# Reading a nanobody interface on LsrG

The target is LsrG, an autoinducer 2-degrading protein from Alphaproteobacteria. The site is a helical stretch of its surface, together with neighbouring strands and a loop. The binder is a 126-residue nanobody, numbered sequentially rather than by an antibody scheme.

Target sequence: MFVVTVEVVLKEDVIEELRSAFLAMDKASAEEAGCIKYVSSADVHDPRIIRIYEEWESMDALTLHFKTPHMTEFQKVFASVEASSMQAKVYEISRELPFPN

Starting binder sequence: QVQLVESGGGLVQAGDSLRLSCAASGRTGIFDAMGWFRQALGKEREFVAVINSVIGTKYYTDSVKGRFTISRDNAKNTVYLQMNSLKPEDTAVYYCARHGLFVTEPTFYEEEADYWGQGTQVTVSS

Structure prediction before any mutation:
Amino acid sequence: MFVVTVEVVLKEDVIEELRSAFLAMDKASAEEAGCIKYVSSADVHDPRIIRIYEEWESMDALTLHFKTPHMTEFQKVFASVEASSMQAKVYEISRELPFPN
Amino acid sequence: QVQLVESGGGLVQAGDSLRLSCAASGRTGIFDAMGWFRQALGKEREFVAVINSVIGTKYYTDSVKGRFTISRDNAKNTVYLQMNSLKPEDTAVYYCARHGLFVTEPTFYEEEADYWGQGTQVTVSS
Repeated sequence: MFVVTVEVVLKEDVIEELRSAFLAMDKASAEEAGCIKYVSSADVHDPRIIRIYEEWESMDALTLHFKTPHMTEFQKVFASVEASSMQAKVYEISRELPFPN
Repeated sequence: QVQLVESGGGLVQAGDSLRLSCAASGRTGIFDAMGWFRQALGKEREFVAVINSVIGTKYYTDSVKGRFTISRDNAKNTVYLQMNSLKPEDTAVYYCARHGLFVTEPTFYEEEADYWGQGTQVTVSS
């Protein structure tokens, strides 16, 4: 299992203008084969900060994700959106531990 | 409008290293690809290397694999090409180019670029 974290800090607070694009992307991505979870969130303190949390069954599934039509449409929406920073990380999960008692 | 400014070209000996830089300014967007092409005298411009933003995926033309490394500093909006073990065949004008979408194939086609730099000369003497 693989976890992906994406953080984007926008130059301007335009989250309301982008909301429908995030909703469409999250829904389409969650329907992909090998997608376990796909959730976009705005930071509660600064709405210019957007985080995407993803869980994937395999790196092959994640690779196919970047070739989907909905990924292309998402990128087109963001072609003119300026960011202060962007970061993406992938973690391979060795095991899930129980929540402490 | 995006503006691309290359730097770091010059005259070197075979076996030497050079580092090219490409600084992007203006509206660059979040999701793009940036890369390098080169044009030797009397030849068509050819793809060298490309890097996607955010996800960091990299592709290289075969003749530079293992010698050239592309990297990106998203905070500075700058892409670098580290060129090691330079050969006379690497002599060319090197152009920075940008595409407003990620590249998903192991190449960056010239017609996909929406912005170009002015080029920087790299000359490798034998």

All structures and binding effects here are computed; none is measured. Every replacement is in the binder, and each mutant is built from and compared with the incumbent, the best design up to that point.

## 1. G to N at position 56

Q: G56, in CDR2, has no steady contact with the target. Would N here change predicted binding?

A: Yes, the mutant is predicted to bind far more strongly and becomes the incumbent. N56 makes no steady contact either, so contacts do not explain the gain. Replacing flexible glycine may steady the loop.

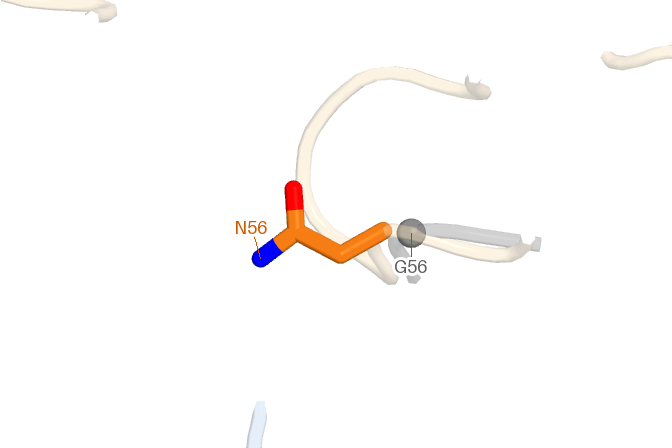
G to N at position 56, with the old residue in gray and the new in orange; target residues, blue in these close-ups, are too distant to be drawn. Here and below, any dashes link polar atoms that lie close in one sampled model; only those that persist from model to model count as bonds in the text.

## 2. F to I at position 102

Q: F102, in CDR3, rests against target F66 and Q75, and its backbone hydrogen-bonds to Q75. Briefly, what does I do to predicted binding?

A: It impairs it, so F stays. I102 keeps both partners and the hydrogen bond, but a small branched side chain probably covers them less well than a flat ring.

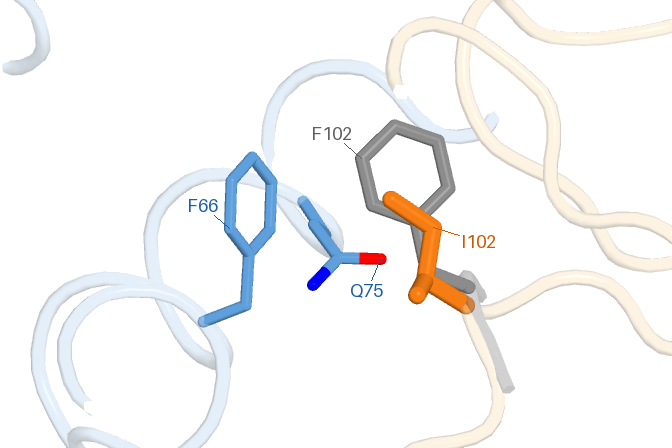
F to I at position 102, with target F66 and Q75.

## 3. F to W at position 102

Q: W offers a larger ring system where F102 meets target F66 and Q75. Is its predicted effect on affinity enhancing, neutral or detrimental?

A: Enhancing, and W102 joins the incumbent. It keeps those contacts and the backbone hydrogen bond, and also reaches target M71. The extra nonpolar coverage apparently outweighs losses elsewhere: binder I30 gives up its packing and backbone hydrogen bond with target V81, and binder N74 leaves target M86.

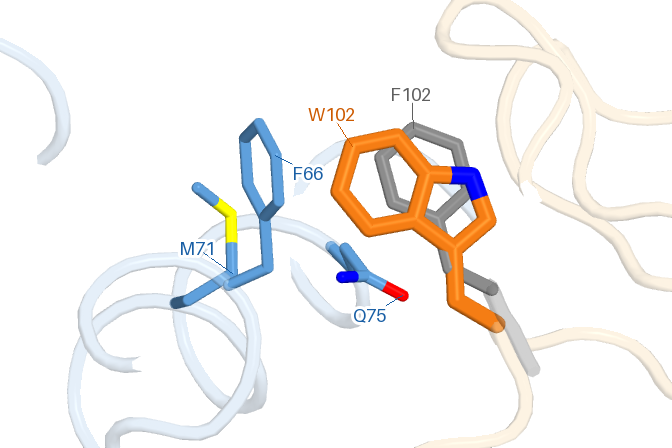
F to W at position 102, with target F66, M71 and Q75.

## 4. T to Y at position 104

Q: T104, in CDR3, lies against target K67. A quick check on Y: predicted gain, loss or wash?

A: Loss, and T stays. Y104 keeps K67, adds target F66 and hydrogen-bonds to target T72 and Q75. The longer contact list does not account for the result; fitting the bulky ring may strain the loop.

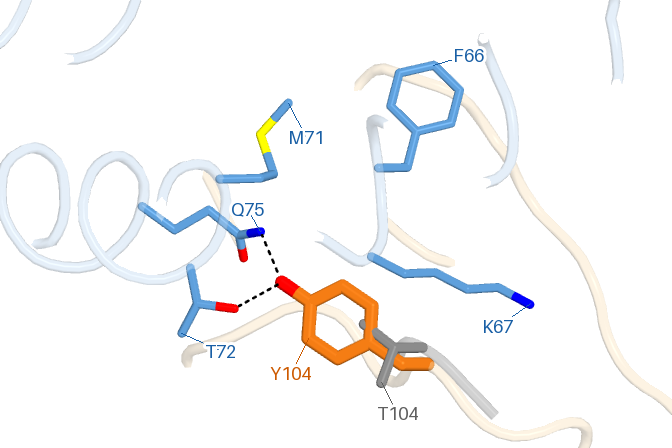
T to Y at position 104, with target F66, K67, M71, T72 and Q75.

## 5. F to Q at position 31

Q: F31, in CDR1, nestles against target F74, Q75 and F78. Is binding predicted to be tighter or looser with Q?

A: Much looser, and the incumbent stands. The mutant has no reliably modelled placement on the target. A polar amide is probably a poor substitute for a ring beside two target phenylalanines.

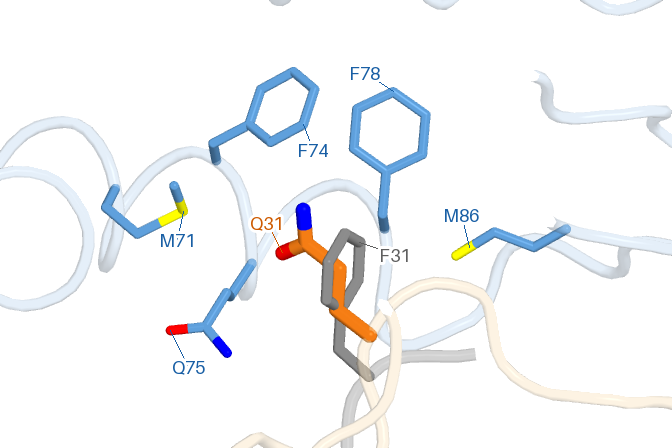
F to Q at position 31, with target M71, F74, Q75, F78 and M86.

## 6. F to Y at position 31

Q: Y adds a hydroxyl to the ring that touches target F74, Q75 and F78. Would the binder be expected to hold on more firmly?

A: No, less firmly, so F stays. Y31 touches the same residues. Its hydroxyl may crowd this largely nonpolar patch, or shed water without finding a hydrogen-bond partner.

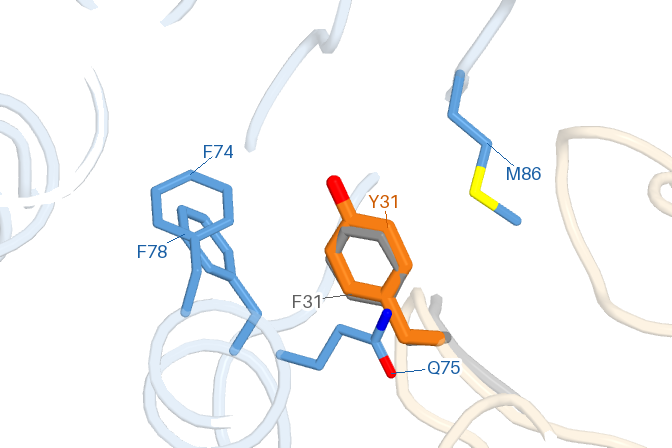
F to Y at position 31, with target F74, Q75, F78 and M86.

## 7. I to Y at position 55

Q: I55, in CDR2, leans on target F66. Would Y here change predicted binding?

A: Yes, the mutant is predicted to bind more weakly and is set aside. Y55 keeps F66, reaches target V4, V6 and A88, and hydrogen-bonds to target E54. Meanwhile binder I30 trades target F78 for V81, and binder N74 regains target M86. These shifts suggest that the ring nudges the binder into a less favorable seat.

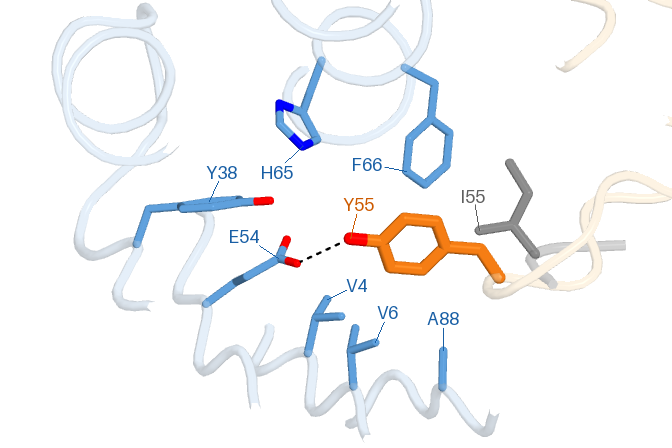
I to Y at position 55, with target residues including V4, V6, E54, F66 and A88.

## 8. F to K at position 31

Q: K puts a positive charge where F31 meets target F74, Q75 and F78. Briefly, what happens to predicted binding?

A: It is severely impaired, and F stays. No dependable bound arrangement emerges. Burying a charge against aromatic side chains, with no acidic partner, is likely to be costly.

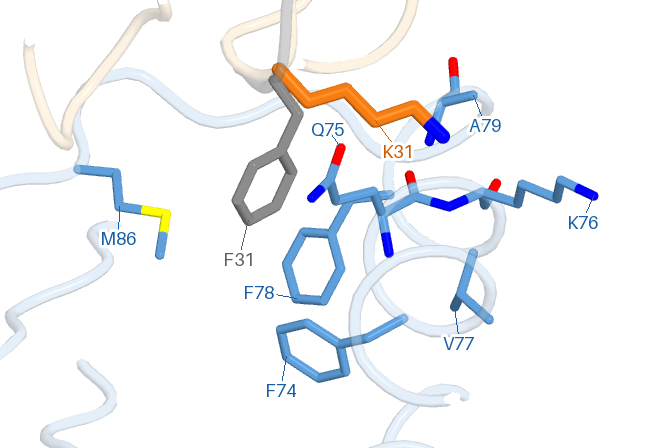
F to K at position 31, laid onto the earlier design's pose, with target residues including F74, Q75, K76, F78 and M86.

## 9. W to M at position 102

Q: W102 covers target F66, M71 and Q75. Is the predicted effect of M enhancing, neutral or detrimental?

A: Detrimental, so W stays. M102 retains F66, Q75 and the backbone hydrogen bond but loses M71. As with isoleucine, being nonpolar seems insufficient without the breadth of a ring.

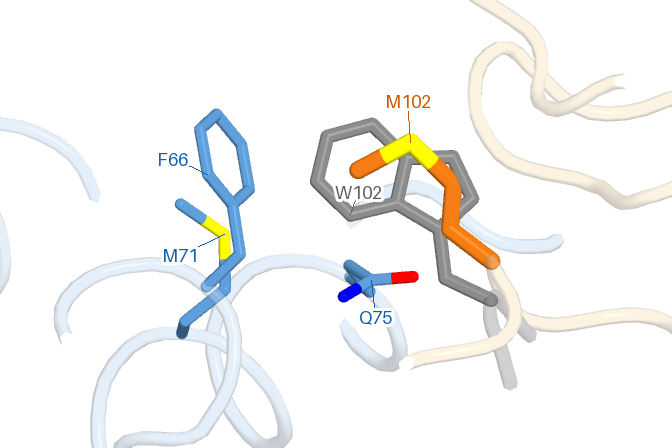
W to M at position 102, with target F66, M71 and Q75.

## 10. I to L at position 30, L to F at position 101, T to P at position 104

Q: In CDR1, I30 touches target F78, A83 and M86. In CDR3, L101 touches target Q75 and K76, and T104 touches K67. With L, F and P in their places, is the prediction a gain, loss or wash?

A: A large loss, and none is kept. L30 adds target V8, F101 keeps the same partners, and P104 only grazes K67. Proline may distort CDR3, but no replacement can be blamed individually.

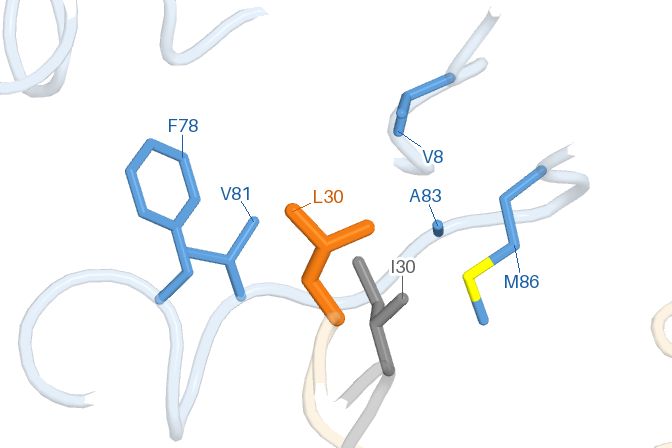
I to L at position 30, with target V8, F78, V81, A83 and M86.

## 11. G to D at position 100, V to I at position 103, T to I at position 104

Q: Of these CDR3 residues, G100 and V103 make no steady target contact, while T104 meets target K67. Is predicted binding tighter or looser with D100, I103 and I104?

A: Tighter, and all three enter the incumbent. I104 still meets K67, and the other two still lack steady contacts. The contacts offer no explanation, though a better-organized loop is possible.

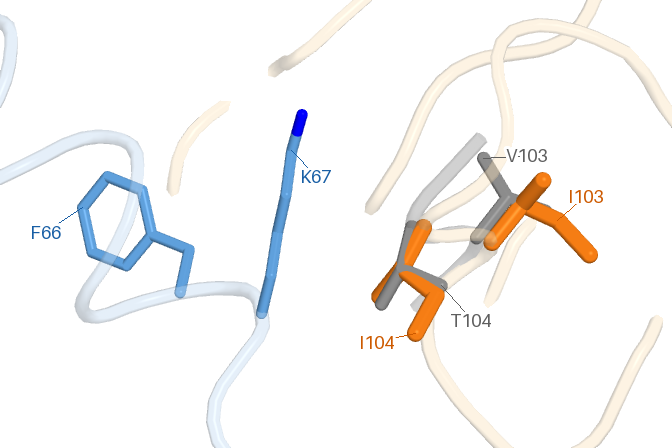
T to I at position 104 and V to I at position 103, with target F66 and K67.

## 12. F to S at position 31, I to V at position 55, L to A at position 101

Q: F31 now touches target M86 as well as F74, Q75 and F78. I55 touches target F66, and L101 touches Q75 and K76. With the smaller S, V and A, would the binder be expected to grip more firmly?

A: No, far less firmly, and the incumbent stands. The mutant cannot be placed with confidence. Shrinking three contact residues probably removes too much nonpolar surface, though their separate shares are unknown.

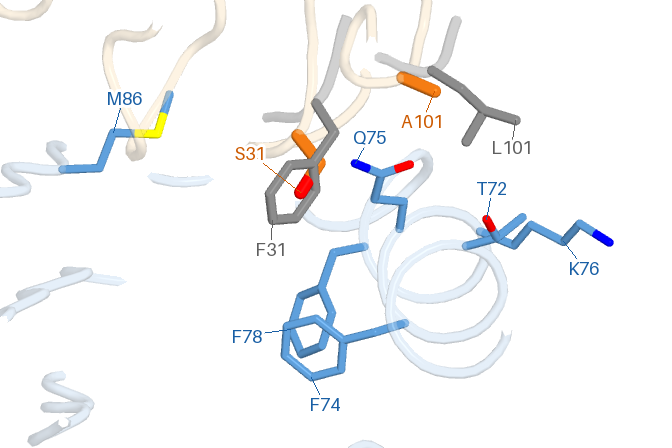
F to S at position 31 and L to A at position 101, with target T72, F74, Q75, K76, F78 and M86.

## 13. I to F at position 55, Y to L at position 59, L to Y at position 101

Q: I55 contacts target F66, L101 contacts target Q75 and K76, and Y59 in CDR2 has no steady partner. Would F55, L59 and Y101 change predicted binding?

A: Yes, the mutant is predicted to bind far more weakly, and none is kept. Its position on the target is uncertain. A ring at 55 may be awkward, as tyrosine suggests, but either other replacement could be responsible.

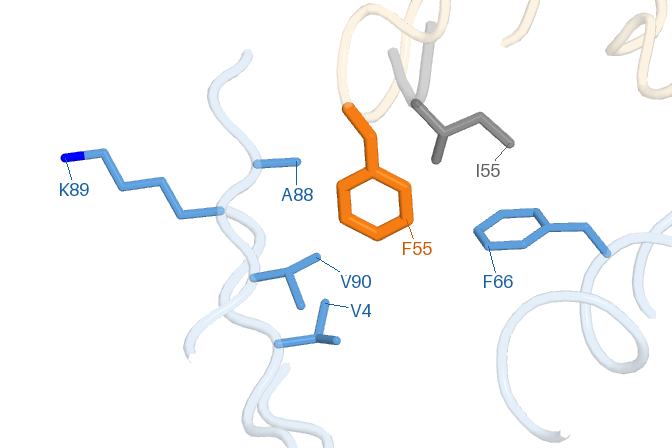
I to F at position 55, with target V4, F66, A88, K89 and V90.

## 14. I to T at position 104

Q: I104 sits against target K67. Briefly, what does returning to T do to predicted binding?

A: It has essentially no effect, and the incumbent keeps I. T104 also meets K67, while binder I30 loses target F78. This suggests that the gain in mutant 11 comes mainly from D100, I103 or both.

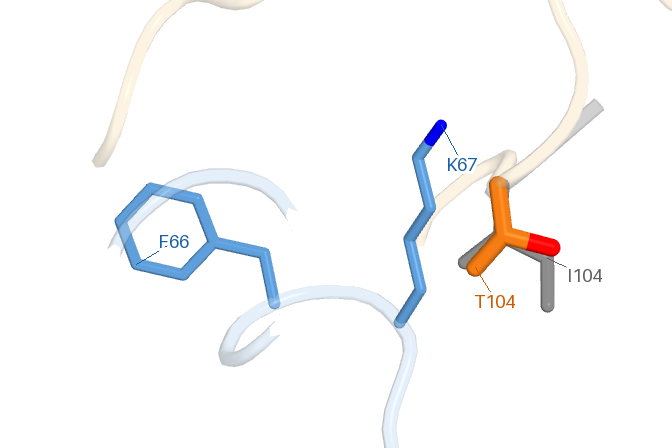
I to T at position 104, with target F66 and K67.

## 15. I to P at position 55

Q: P brings a backbone constraint where I55 meets target F66. Is its predicted effect enhancing, neutral or detrimental?

A: Strongly detrimental, so I stays. P55 still touches F66. Binder R27 and I30 gain hydrogen bonds to the backbone of target S80 and V81 respectively, and binder V54 reaches target A88. These additions do not explain the loss; proline may bend CDR2 unfavorably or cover F66 poorly.

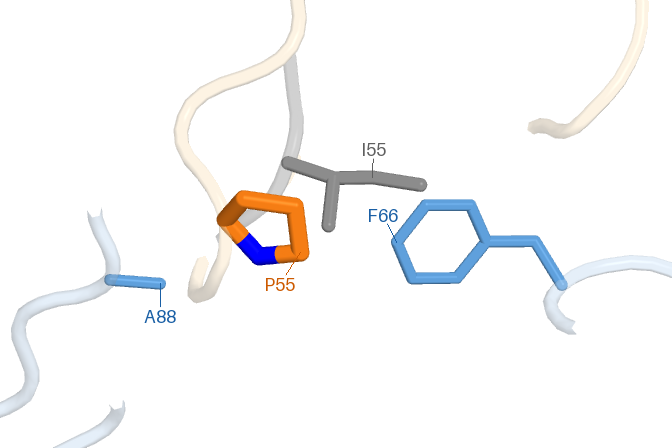
I to P at position 55, with target F66 and A88.

## 16. F to H at position 31, Y to R at position 59, L to A at position 101

Q: F31 contacts target F74, Q75, F78 and M86, L101 contacts Q75 and K76, and Y59 has no steady partner. For H31, R59 and A101 together, is the prediction a gain, loss or wash?

A: A large loss, and the incumbent stands. No trustworthy complex is modelled. A more polar ring at 31 fits the earlier losses there, but the other replacements may contribute too.

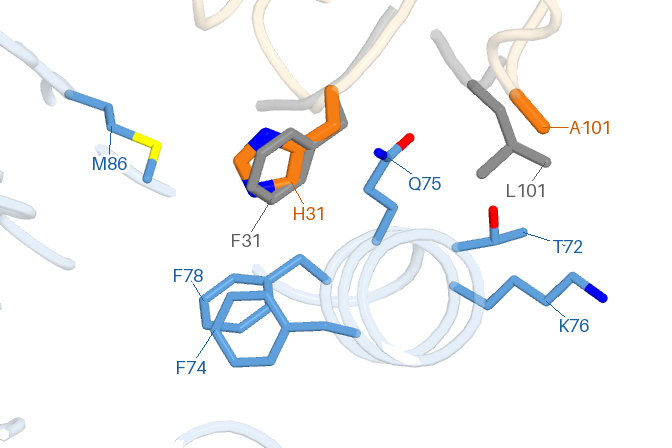
F to H at position 31 and L to A at position 101, laid onto the earlier design's pose, with target T72, F74, Q75, K76, F78 and M86.

## 17. I to N at position 55

Q: N is similar in size to I55, which rests on target F66, but is polar. Is predicted binding tighter or looser?

A: Much looser, so I stays. N55 still touches F66, but an amide probably gains less than isoleucine from lying against that ring. With the tyrosine and proline results, this suggests that both shape and nonpolar character matter.

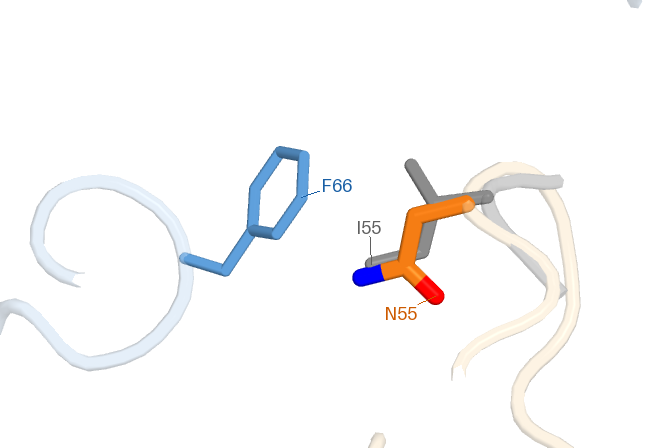
I to N at position 55, with target F66.

## 18. F to M at position 31, V to I at position 54, L to S at position 101

Q: F31 touches target F74, Q75, F78 and M86. V54, in CDR2, also touches M86, and L101 touches target Q75 and K76. With M31, I54 and S101, would the binder be expected to hold on more firmly?

A: No, far less firmly, and none is kept. The modelling finds no convincing placement. Losing both the ring at 31 and the leucine at 101 plausibly weakens the packing around Q75, though no replacement is isolated.

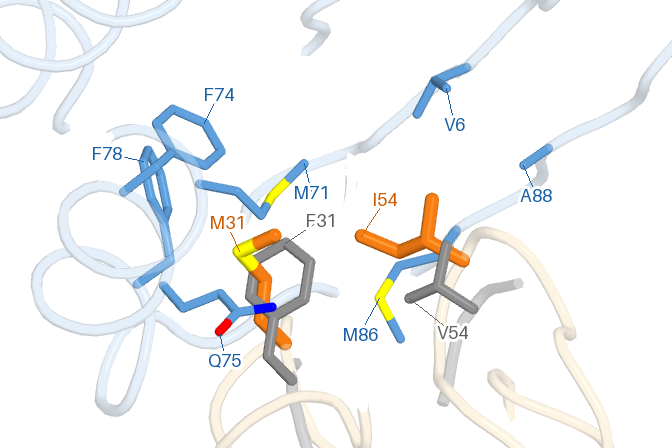
F to M at position 31 and V to I at position 54, with target residues including F74, Q75, F78, M86 and A88.

## 19. W to Q at position 102

Q: W102 spans target F66, M71 and Q75. Would Q here change predicted binding?

A: Yes, the mutant is predicted to bind far more weakly, so W stays. Its bound arrangement is unresolved. Glutamine lacks both the ring and the nonpolar character that F66 and M71 appear to reward.

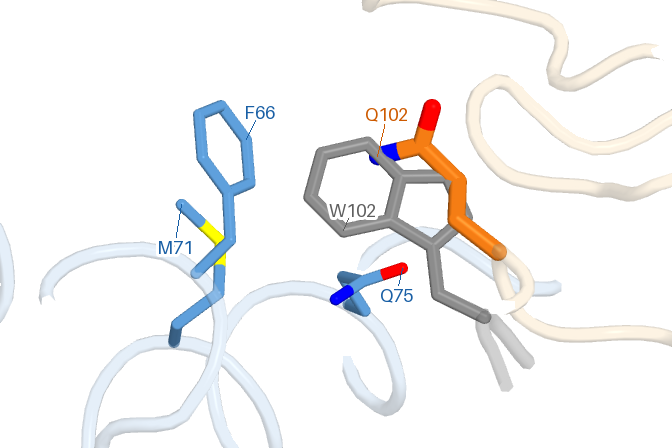
W to Q at position 102, with target F66, M71 and Q75.

## The best design and what this target wants

The best design is mutant 11, carrying G to N at position 56, G to D at 100, F to W at 102, V to I at 103 and T to I at 104. It is predicted to bind far better than the starting nanobody, and its interface is modelled with moderate confidence.

Final binder sequence: QVQLVESGGGLVQAGDSLRLSCAASGRTGIFDAMGWFRQALGKEREFVAVINSVINTKYYTDSVKGRFTISRDNAKNTVYLQMNSLKPEDTAVYYCARHDLWIIEPTFYEEEADYWGQGTQVTVSS

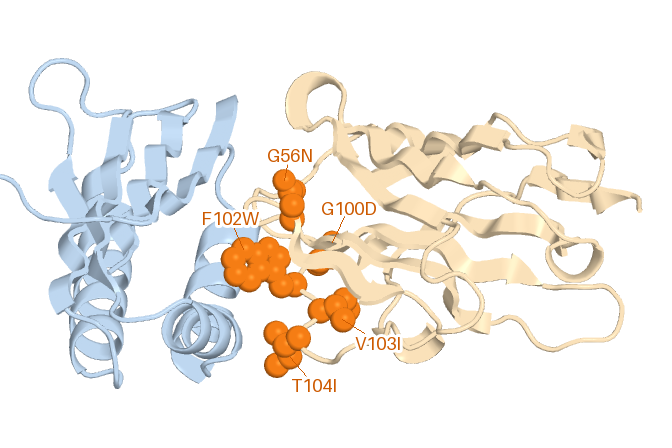
The whole final complex, with the target in pale blue, the binder in pale orange and side chains that differ from the start as orange spheres.

The predictions favor three nonpolar anchors on the binder. Position 31 does best with phenylalanine against target F74, Q75, F78 and M86. Position 102 does best with tryptophan across target F66, M71 and Q75, with its backbone hydrogen-bonded to Q75. Position 55 does best with isoleucine on target F66.

Around these, binder I30 covers target F78, A83 and M86, V54 meets M86, L101 meets Q75 and K76, and R27 hydrogen-bonds to the backbone of A79. None of these is replaced alone, so their preferences are less certain. Position 104 accepts threonine or isoleucine beside target K67. Away from direct contact, the predictions favor N56 and the pairing of D100 with I103.

They disfavor polar or charged side chains at the anchors, even an added hydroxyl at 31, along with non-aromatic residues at 102, proline at 55, and tyrosine at 55 or 104. On this target, extra contacts alone are no guarantee of better predicted binding.